# Substitutions in a nanobody against a VapC family toxin

The target was a type II toxin-antitoxin system VapC family toxin from Alphaproteobacteria.

Target sequence: MMKAPLKGYLLDTVVLVWFINDDPKLSPTVARLIQNTDARVWVSAASAYELSFKYAKGLLPEAEPLVERFKQVKFVYQFEELAISTRAARLAATFERDNTTADPLRNMIAAQAMTEGLVLITVDDCEDLLGLEYLMVGQ

Starting nanobody, numbered sequentially along the chain: QVQLQESGGGLVQAGGSLRLSCVASGRSVEYDSMVWFRQAPGKERKFVAAIGWRRTDYAESVKGRFTISRDNAKNTVHLQMNSLKPEDTAVYYCHSVGLGSTKDYWGKGTQVTVSS

Folding the sequences together gives this model.
């Protein structure tokens, strides 16, 4: 039984998109956690930027619900938006990760979770990021 | 780390059909958005069609004539091009756009020529 984290969960972009599209890569246990937790569930401004940018250029049609209907998504699932602080941005820049896991947007989201005390729900193995509490999914 | 290889281009008469394929290697692209672009001589590269795992999108100029599809077991994306017109003449490029990533990849292109 997972105890609700004090400040909530932060979804990485992949988990957010899988959740909205009811993708089976996101296990039923994790999907129900996101839907039914009493904890706050946060969506990063970094995800909003990536999804909006790619969708507007026709590069990511799968983002349509999160770009066109985000108010409805927020209402239905009680998601909260998380702005990127300068503290999080500076922390993200310090991460030294290999090329297979390194990504500026994923690093930003991990840094937000660390600076805000959130539990990150992510497809990434974040063992190298000391002080990050996370739940790895999509294995 | 994705390598993309297009095939299926060639010369066809107006009104004809071609089927393009793009095979990805290096990793699975099941959750990438796969995109076709085309570039006519002397012109900018233009969007043609995109496919995620559940959704598609098309440029207005090809709606109803072109169909994008994917076969994830073969790590392959297809573009079925029907009712071809001379203005469809271009090099067609396959493009992979990762989800949750700033990395993207391009193929080398395949020539499609539509004669009158």
């Amino acid at each position: 039984m997972m105890k609700a984290p004090l400040k909530g969960y932060l979804l990485d972009t992949v988990v957010l998109v899988w959740f909205i599209n009811d993708d089976p890569k996101l296990s039923p246990t994790v999907a129900r956690l996101i839907q039914n937790t009493d904890a706050r569930v946060w969506v990063s401004a970094a995800s909003a930027y990536e999804l909006s940018f790619k969708y507007a250029k026709g590069l990511l049609p799968e983002a349509e619900p999160l770009v066109e209907r985000f108010k409805q998504v927020k209402f239905v699932y009680q998601f909260e938006e998380l702005a990127i602080s300068t503290r999080a941005a500076r922390l993200a820049a310090t991460f030294e990760r290999d090329n297979t896991t390194a990504d500026p947007l994923r690093n930003m989201i991990a840094a937000q979770a660390m600076t805000e005390g959130l539990v990150l729900i992510t497809v990434d193995d974040c063992e190298d990021l000391l002080g990050l509490e996370y739940l790895m999914v999509g294995q | 780390q994705v390598q993309l290889q297009e095939s299926g281009g060639g010369l066809v008469q107006a009104g004809g059909s071609l089927r393009l394929s793009c095979v990805a290697s290096g990793r699975s692209v099941e959750y990438d958005s796969m995109v076709w672009f085309r570039q006519a001589p002397g012109k900018e590269r233009k969007f043609v069609a995109a496919i995620g795992w559940r959704r598609t999108d098309y440029a207005e100029s090809v709606k109803g004539r072109f169909t994008i599809s994917r076969d994830n077991a073969k790590n392959t994306v297809h573009l079925q091009m029907n009712s071809l017109k001379p203005e469809d003449t271009a090099v067609y490029y396959c493009h992979s756009v990762g989800l949750g990533s700033t990395k993207d990849y391009w193929g080398k292109g395949t020539q499609v020529t539509v004669s009158s």

All structures and outcomes here were computed rather than measured, and real binding may differ.

## CDR2 near the target's Asn21

The first variant, Arg54→Gln in the nanobody's CDR2, was predicted to bind more tightly than the starting design. Arg54 had rested against the target's Asn21 and hydrogen bonded to the backbone of Asn21 and Asp22. Gln54 kept only the main-chain hydrogen bond to the target's Glu62, while the neighboring binder residue Arg55 gained a hydrogen bond to Asn21. The shorter, neutral side chain may have made room for that neighbor. This variant became the working design.

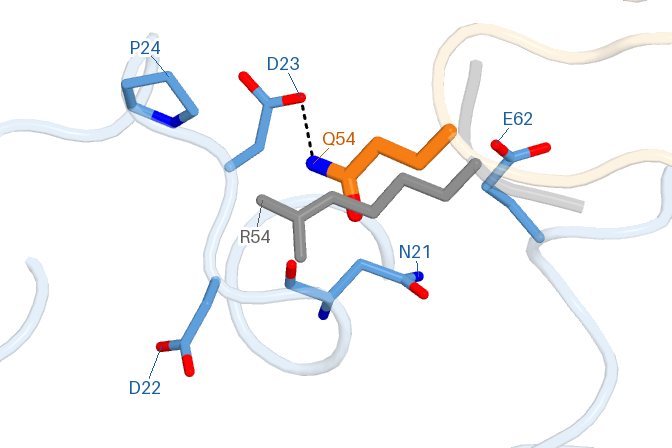
Arg54→Gln, with the old side chain in gray, the new one in orange, and target residues including Asn21, Asp22 and Glu62 in blue. These views use one predicted model apiece and draw its polar contacts as dashes; the description keeps to bonds found in a majority of the models.

## CDR3 beside the target's Glu50 and Arg106

Gly100→Arg had a strongly negative predicted effect. The binder's Gly100 had hydrogen bonded through its backbone to the target's Glu50 and Arg106. Arginine could in principle pair with a glutamate, but the model found no reliable placement for this variant, so its contacts are unknown.

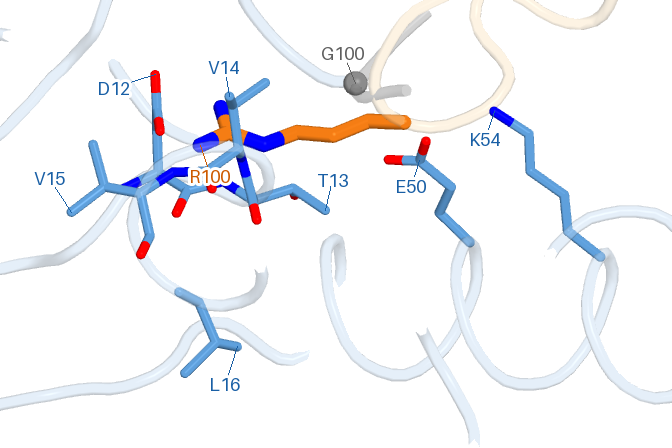
Gly100→Arg, overlaid on the earlier pose near the target's Thr13, Val14, Glu50 and Lys54.

Gly100→Leu also underperformed badly in silico, again without a trustworthy complex. Since charged and hydrophobic replacements fared alike, the likely issue was size or backbone shape. Glycine has no side chain to accommodate, which lets the main chain approach its partners closely. Gly100 stayed.

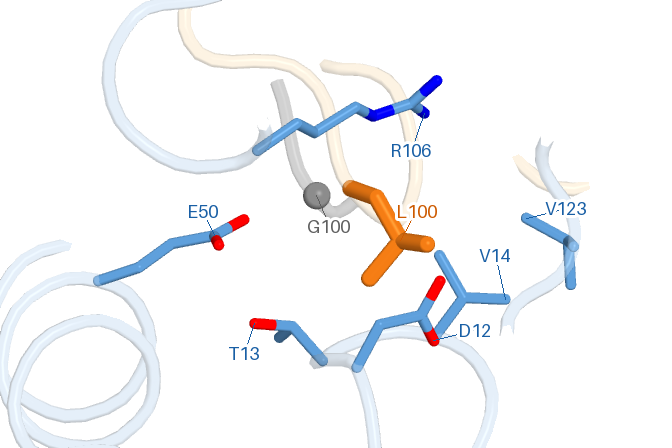
Gly100→Leu, overlaid on the earlier pose near the target's Thr13, Val14, Glu50 and Arg106.

## CDR1 and CDR3 side chains

In CDR1, Tyr31→Trp was predicted to bind far worse. The binder's Tyr31 had lain against the target's Trp18, Asp23 and Lys25 and hydrogen bonded to Asp23. The tryptophan variant could not be placed with confidence, perhaps because its double ring was too bulky for that space.

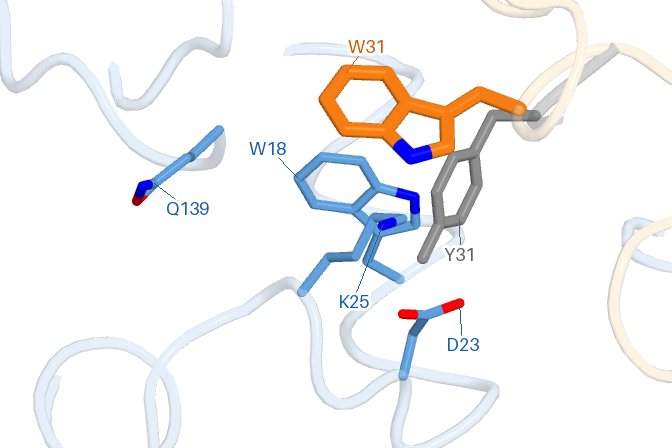
Tyr31→Trp beside the target's Trp18, Asp23 and Lys25.

Tyr31→Asp left predicted binding about the same. Asp31 touched the target's Lys25 and formed a salt bridge with it, but gave up the Trp18 contact and put a negative charge close to Asp23. Elsewhere, the binder's Thr102 stopped packing against the target's Asp103. The gains and losses may have cancelled, and tyrosine was retained.

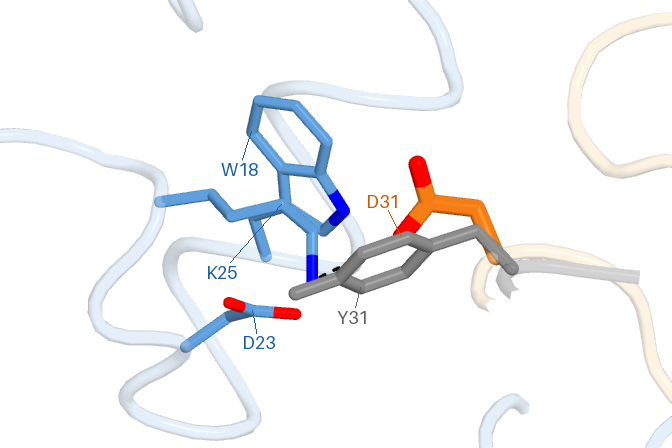
Tyr31→Asp with the target's Trp18, Asp23 and Lys25.

Back in CDR3, the predicted effect of Leu99→Phe was sharply negative. The binder's Leu99 had nestled against a hydrophobic patch formed by the target's Val14, Val17 and Leu60, with its backbone hydrogen bonded to Arg106. No dependable pose emerged with phenylalanine. Hydrophobicity alone was apparently not enough, and a broad, rigid ring may not fit where a branched chain did.

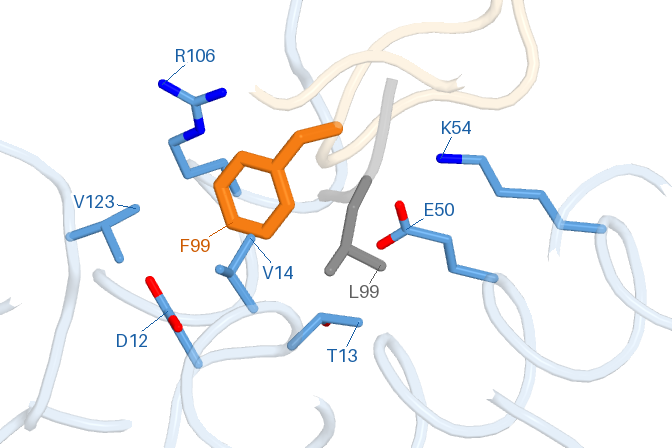
Leu99→Phe among the target's Thr13, Val14, Glu50, Lys54 and Arg106.

Further along the loop, Thr102→Tyr was predicted to bind much more weakly. The binder's Thr102 had hydrogen bonded to the target's Asp103 through both backbone and side chain, and had packed against Asp103 and Leu105. The variant's placement was too uncertain to interpret. Tyrosine also has a hydroxyl, but holds it much farther from the backbone, probably too far to do the same job.

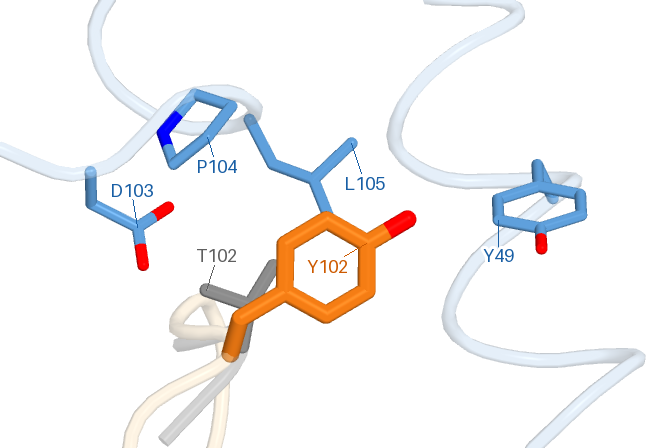
Thr102→Tyr near the target's Tyr49, Asp103, Pro104 and Leu105.

Tyr31→Leu performed about as well in silico as the working design. Leu31 preserved the packing against the target's Trp18 and Lys25 while losing contact with Asp23. In this setting, then, the tyrosine's hydrogen bond seemed dispensable. None of these substitutions was carried forward.

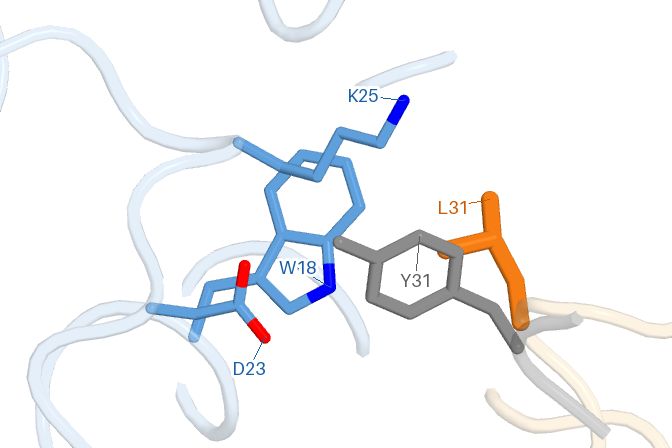
Tyr31→Leu alongside the target's Trp18, Asp23 and Lys25.

## Around the target's Asp23 and Lys25

With Trp53→Arg in CDR2, the nanobody was predicted to bind better. Trp53 had packed against the target's Val17, Trp18 and Glu62, with a side-chain hydrogen bond to Asp23 and a backbone one to Glu62. Arg53 traded these for packing and a salt bridge with Asp23, and the binder's Tyr31 lost its own contacts with that aspartate. Pairing the acid with a positive charge seems to have been worth more than the broad aromatic contact. Arg53 joined Gln54 in the working design.

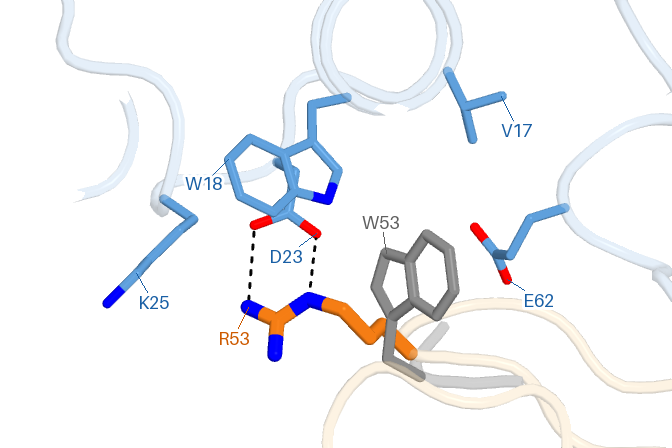
Trp53→Arg with the target's Val17, Trp18, Asp23, Lys25 and Glu62.

Tyr31→Leu, repeated on this new working design, was now predicted to bind far more weakly. Tyr31 had been touching only the target's Lys25, yet its replacement left no credible pose. That contact hardly explains the result. Possibly the tyrosine's ring mattered more once the binder's Trp53 was gone. Tyr31 stayed, and the comparison showed that a neutral substitution may stop being neutral after a nearby residue changes.

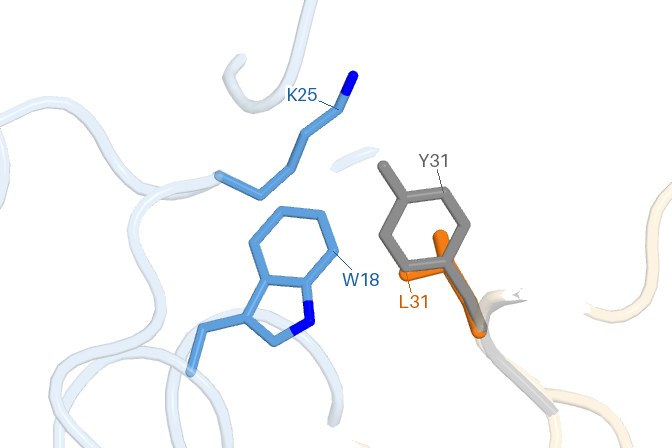
Tyr31→Leu, overlaid on the earlier pose beside the target's Trp18 and Lys25.

## CDR2 beside the target's Pro61

The variant Asp57→Ser outperformed the working design in silico by a wide margin. The binder's Asp57 had only grazed the target's Pro61, and Ser57 brushed Gly58 and Pro61 just as lightly. These contacts do not account for so large a change. Removing a negative charge near a loop that also carries the target's Glu62 may have helped, but that is conjecture. Ser57 was carried forward.

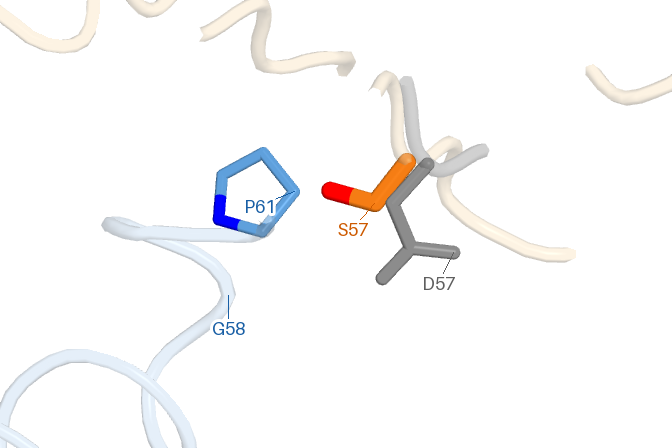
Asp57→Ser next to the target's Gly58 and Pro61.

Next door, Thr56→Ala made essentially no difference to predicted binding. Both side chains made only glancing contact with the target's Pro61, suggesting that the threonine's hydroxyl contributed little to the interface. The working design kept Thr56.

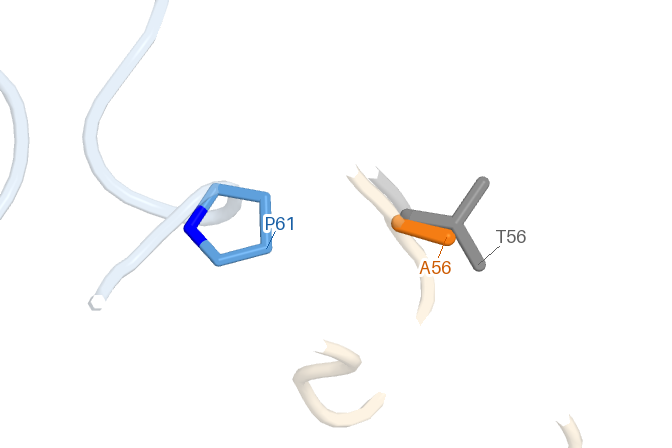
Thr56→Ala near the target's Pro61.

## CDR3 and CDR2 anchor points

Leu99→Asp was predicted to bind much worse, and the model could not settle on a complex. In the leucine's place, aspartate would press a charge against the target's Val14, Val17 and Leu60, shedding water with no compensation from those side chains. Together with the phenylalanine result, this suggests that the patch needs both nonpolar character and the right shape. Leu99 remained.

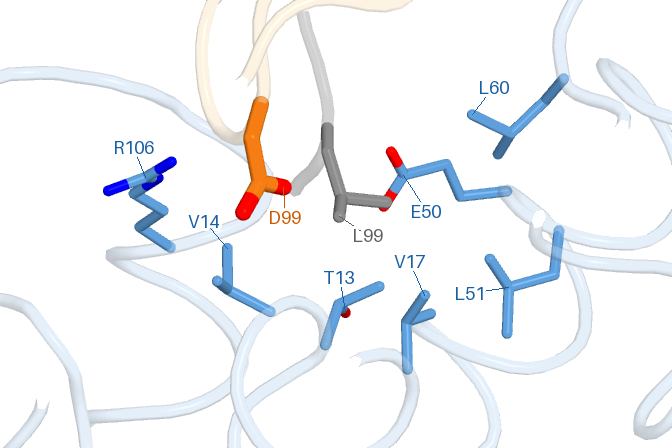
Leu99→Asp, overlaid on the earlier pose among the target's Val14, Val17, Leu60 and Arg106.

For Arg55→Tyr in CDR2, the predicted effect was strongly negative. The binder's Arg55 had stretched along the target's Pro61, Glu62 and Pro65, forming a salt bridge with Glu64, a hydrogen bond to Asn21 and a backbone hydrogen bond to Glu62. Tyrosine yielded no convincing pose. It lacks arginine's charge and flexibility, which apparently outweighed the drawback of sitting near the target's like-charged Arg69. Arg55 was kept.

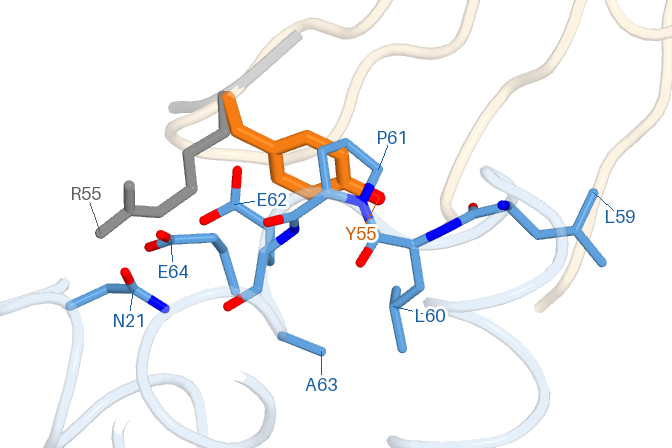
Arg55→Tyr, overlaid on the earlier pose near the target's Asn21, Pro61, Glu62 and Glu64.

Thr102→Ala in the binder underperformed the working design by a large margin in silico. Alanine still touched the target's Asp103 and Pro104, but lost the Leu105 contact and both hydrogen bonds to Asp103. The binder's Ser101 switched from a side-chain to a backbone hydrogen bond with Asp103, and the binder's Lys103 lost its hydrogen bond to the backbone of the target's Ala102. Given the tyrosine result as well, threonine's compact combination of hydroxyl and methyl seems to hold this stretch of CDR3 in place, and it was retained.

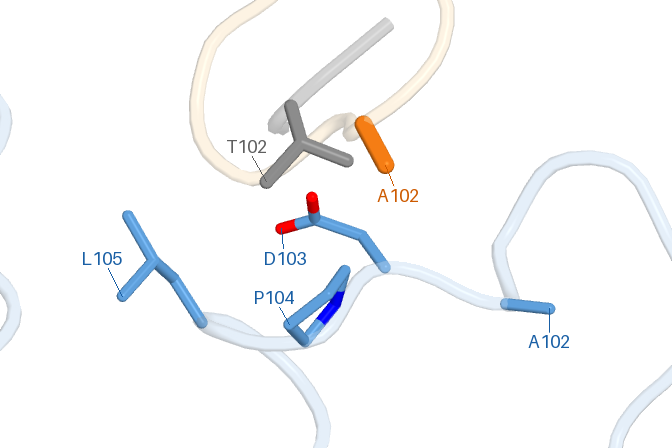
The binder's Thr102→Ala beside the target's Ala102, Asp103, Pro104 and Leu105.

## The whole interface

The best design combined Trp53→Arg, Arg54→Gln and Asp57→Ser, all in CDR2. It was predicted to bind far better than the starting nanobody, and its interface was modelled with confidence.

Final sequence: QVQLQESGGGLVQAGGSLRLSCVASGRSVEYDSMVWFRQAPGKERKFVAAIGRQRTSYAESVKGRFTISRDNAKNTVHLQMNSLKPEDTAVYYCHSVGLGSTKDYWGKGTQVTVSS

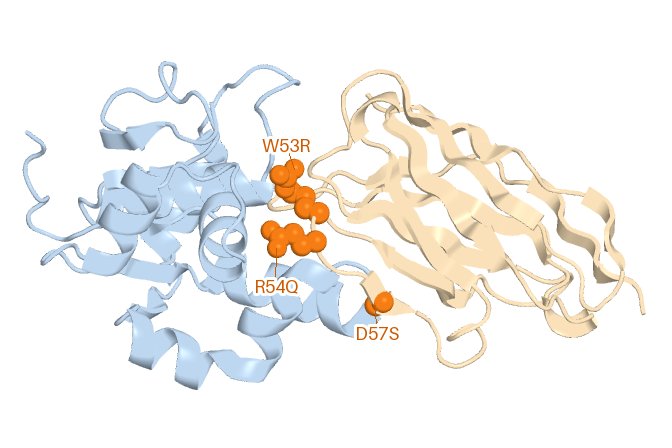
The final complex, with the target in pale blue, the binder in pale orange, and the side chains changed from the start (Arg53, Gln54 and Ser57) as orange spheres.

The predictions favor a closely fitted CDR3: leucine at binder position 99 against the target's Val14, Val17 and Leu60, glycine at 100 beside Glu50 and Arg106, and threonine at 102 bonding to Asp103. In CDR2, they favor arginines at 53 and 55 to pair with the target's Asp23 and Glu64, neutral glutamine at 54, and small, uncharged serine at 57. Alongside Arg53, they favor keeping Tyr31 against the target's Trp18 and Lys25. The binder's Ser33, Val35, Phe37, Phe47, Ala50 and Val97 also met the target's Gly58 to Pro61 loop, though none was varied.

The predictions argue against tryptophan at binder position 31, aromatic replacements at 55, 99 and 102, an acid at 57 or 99, a large side chain at 100, and trimming Thr102 to alanine.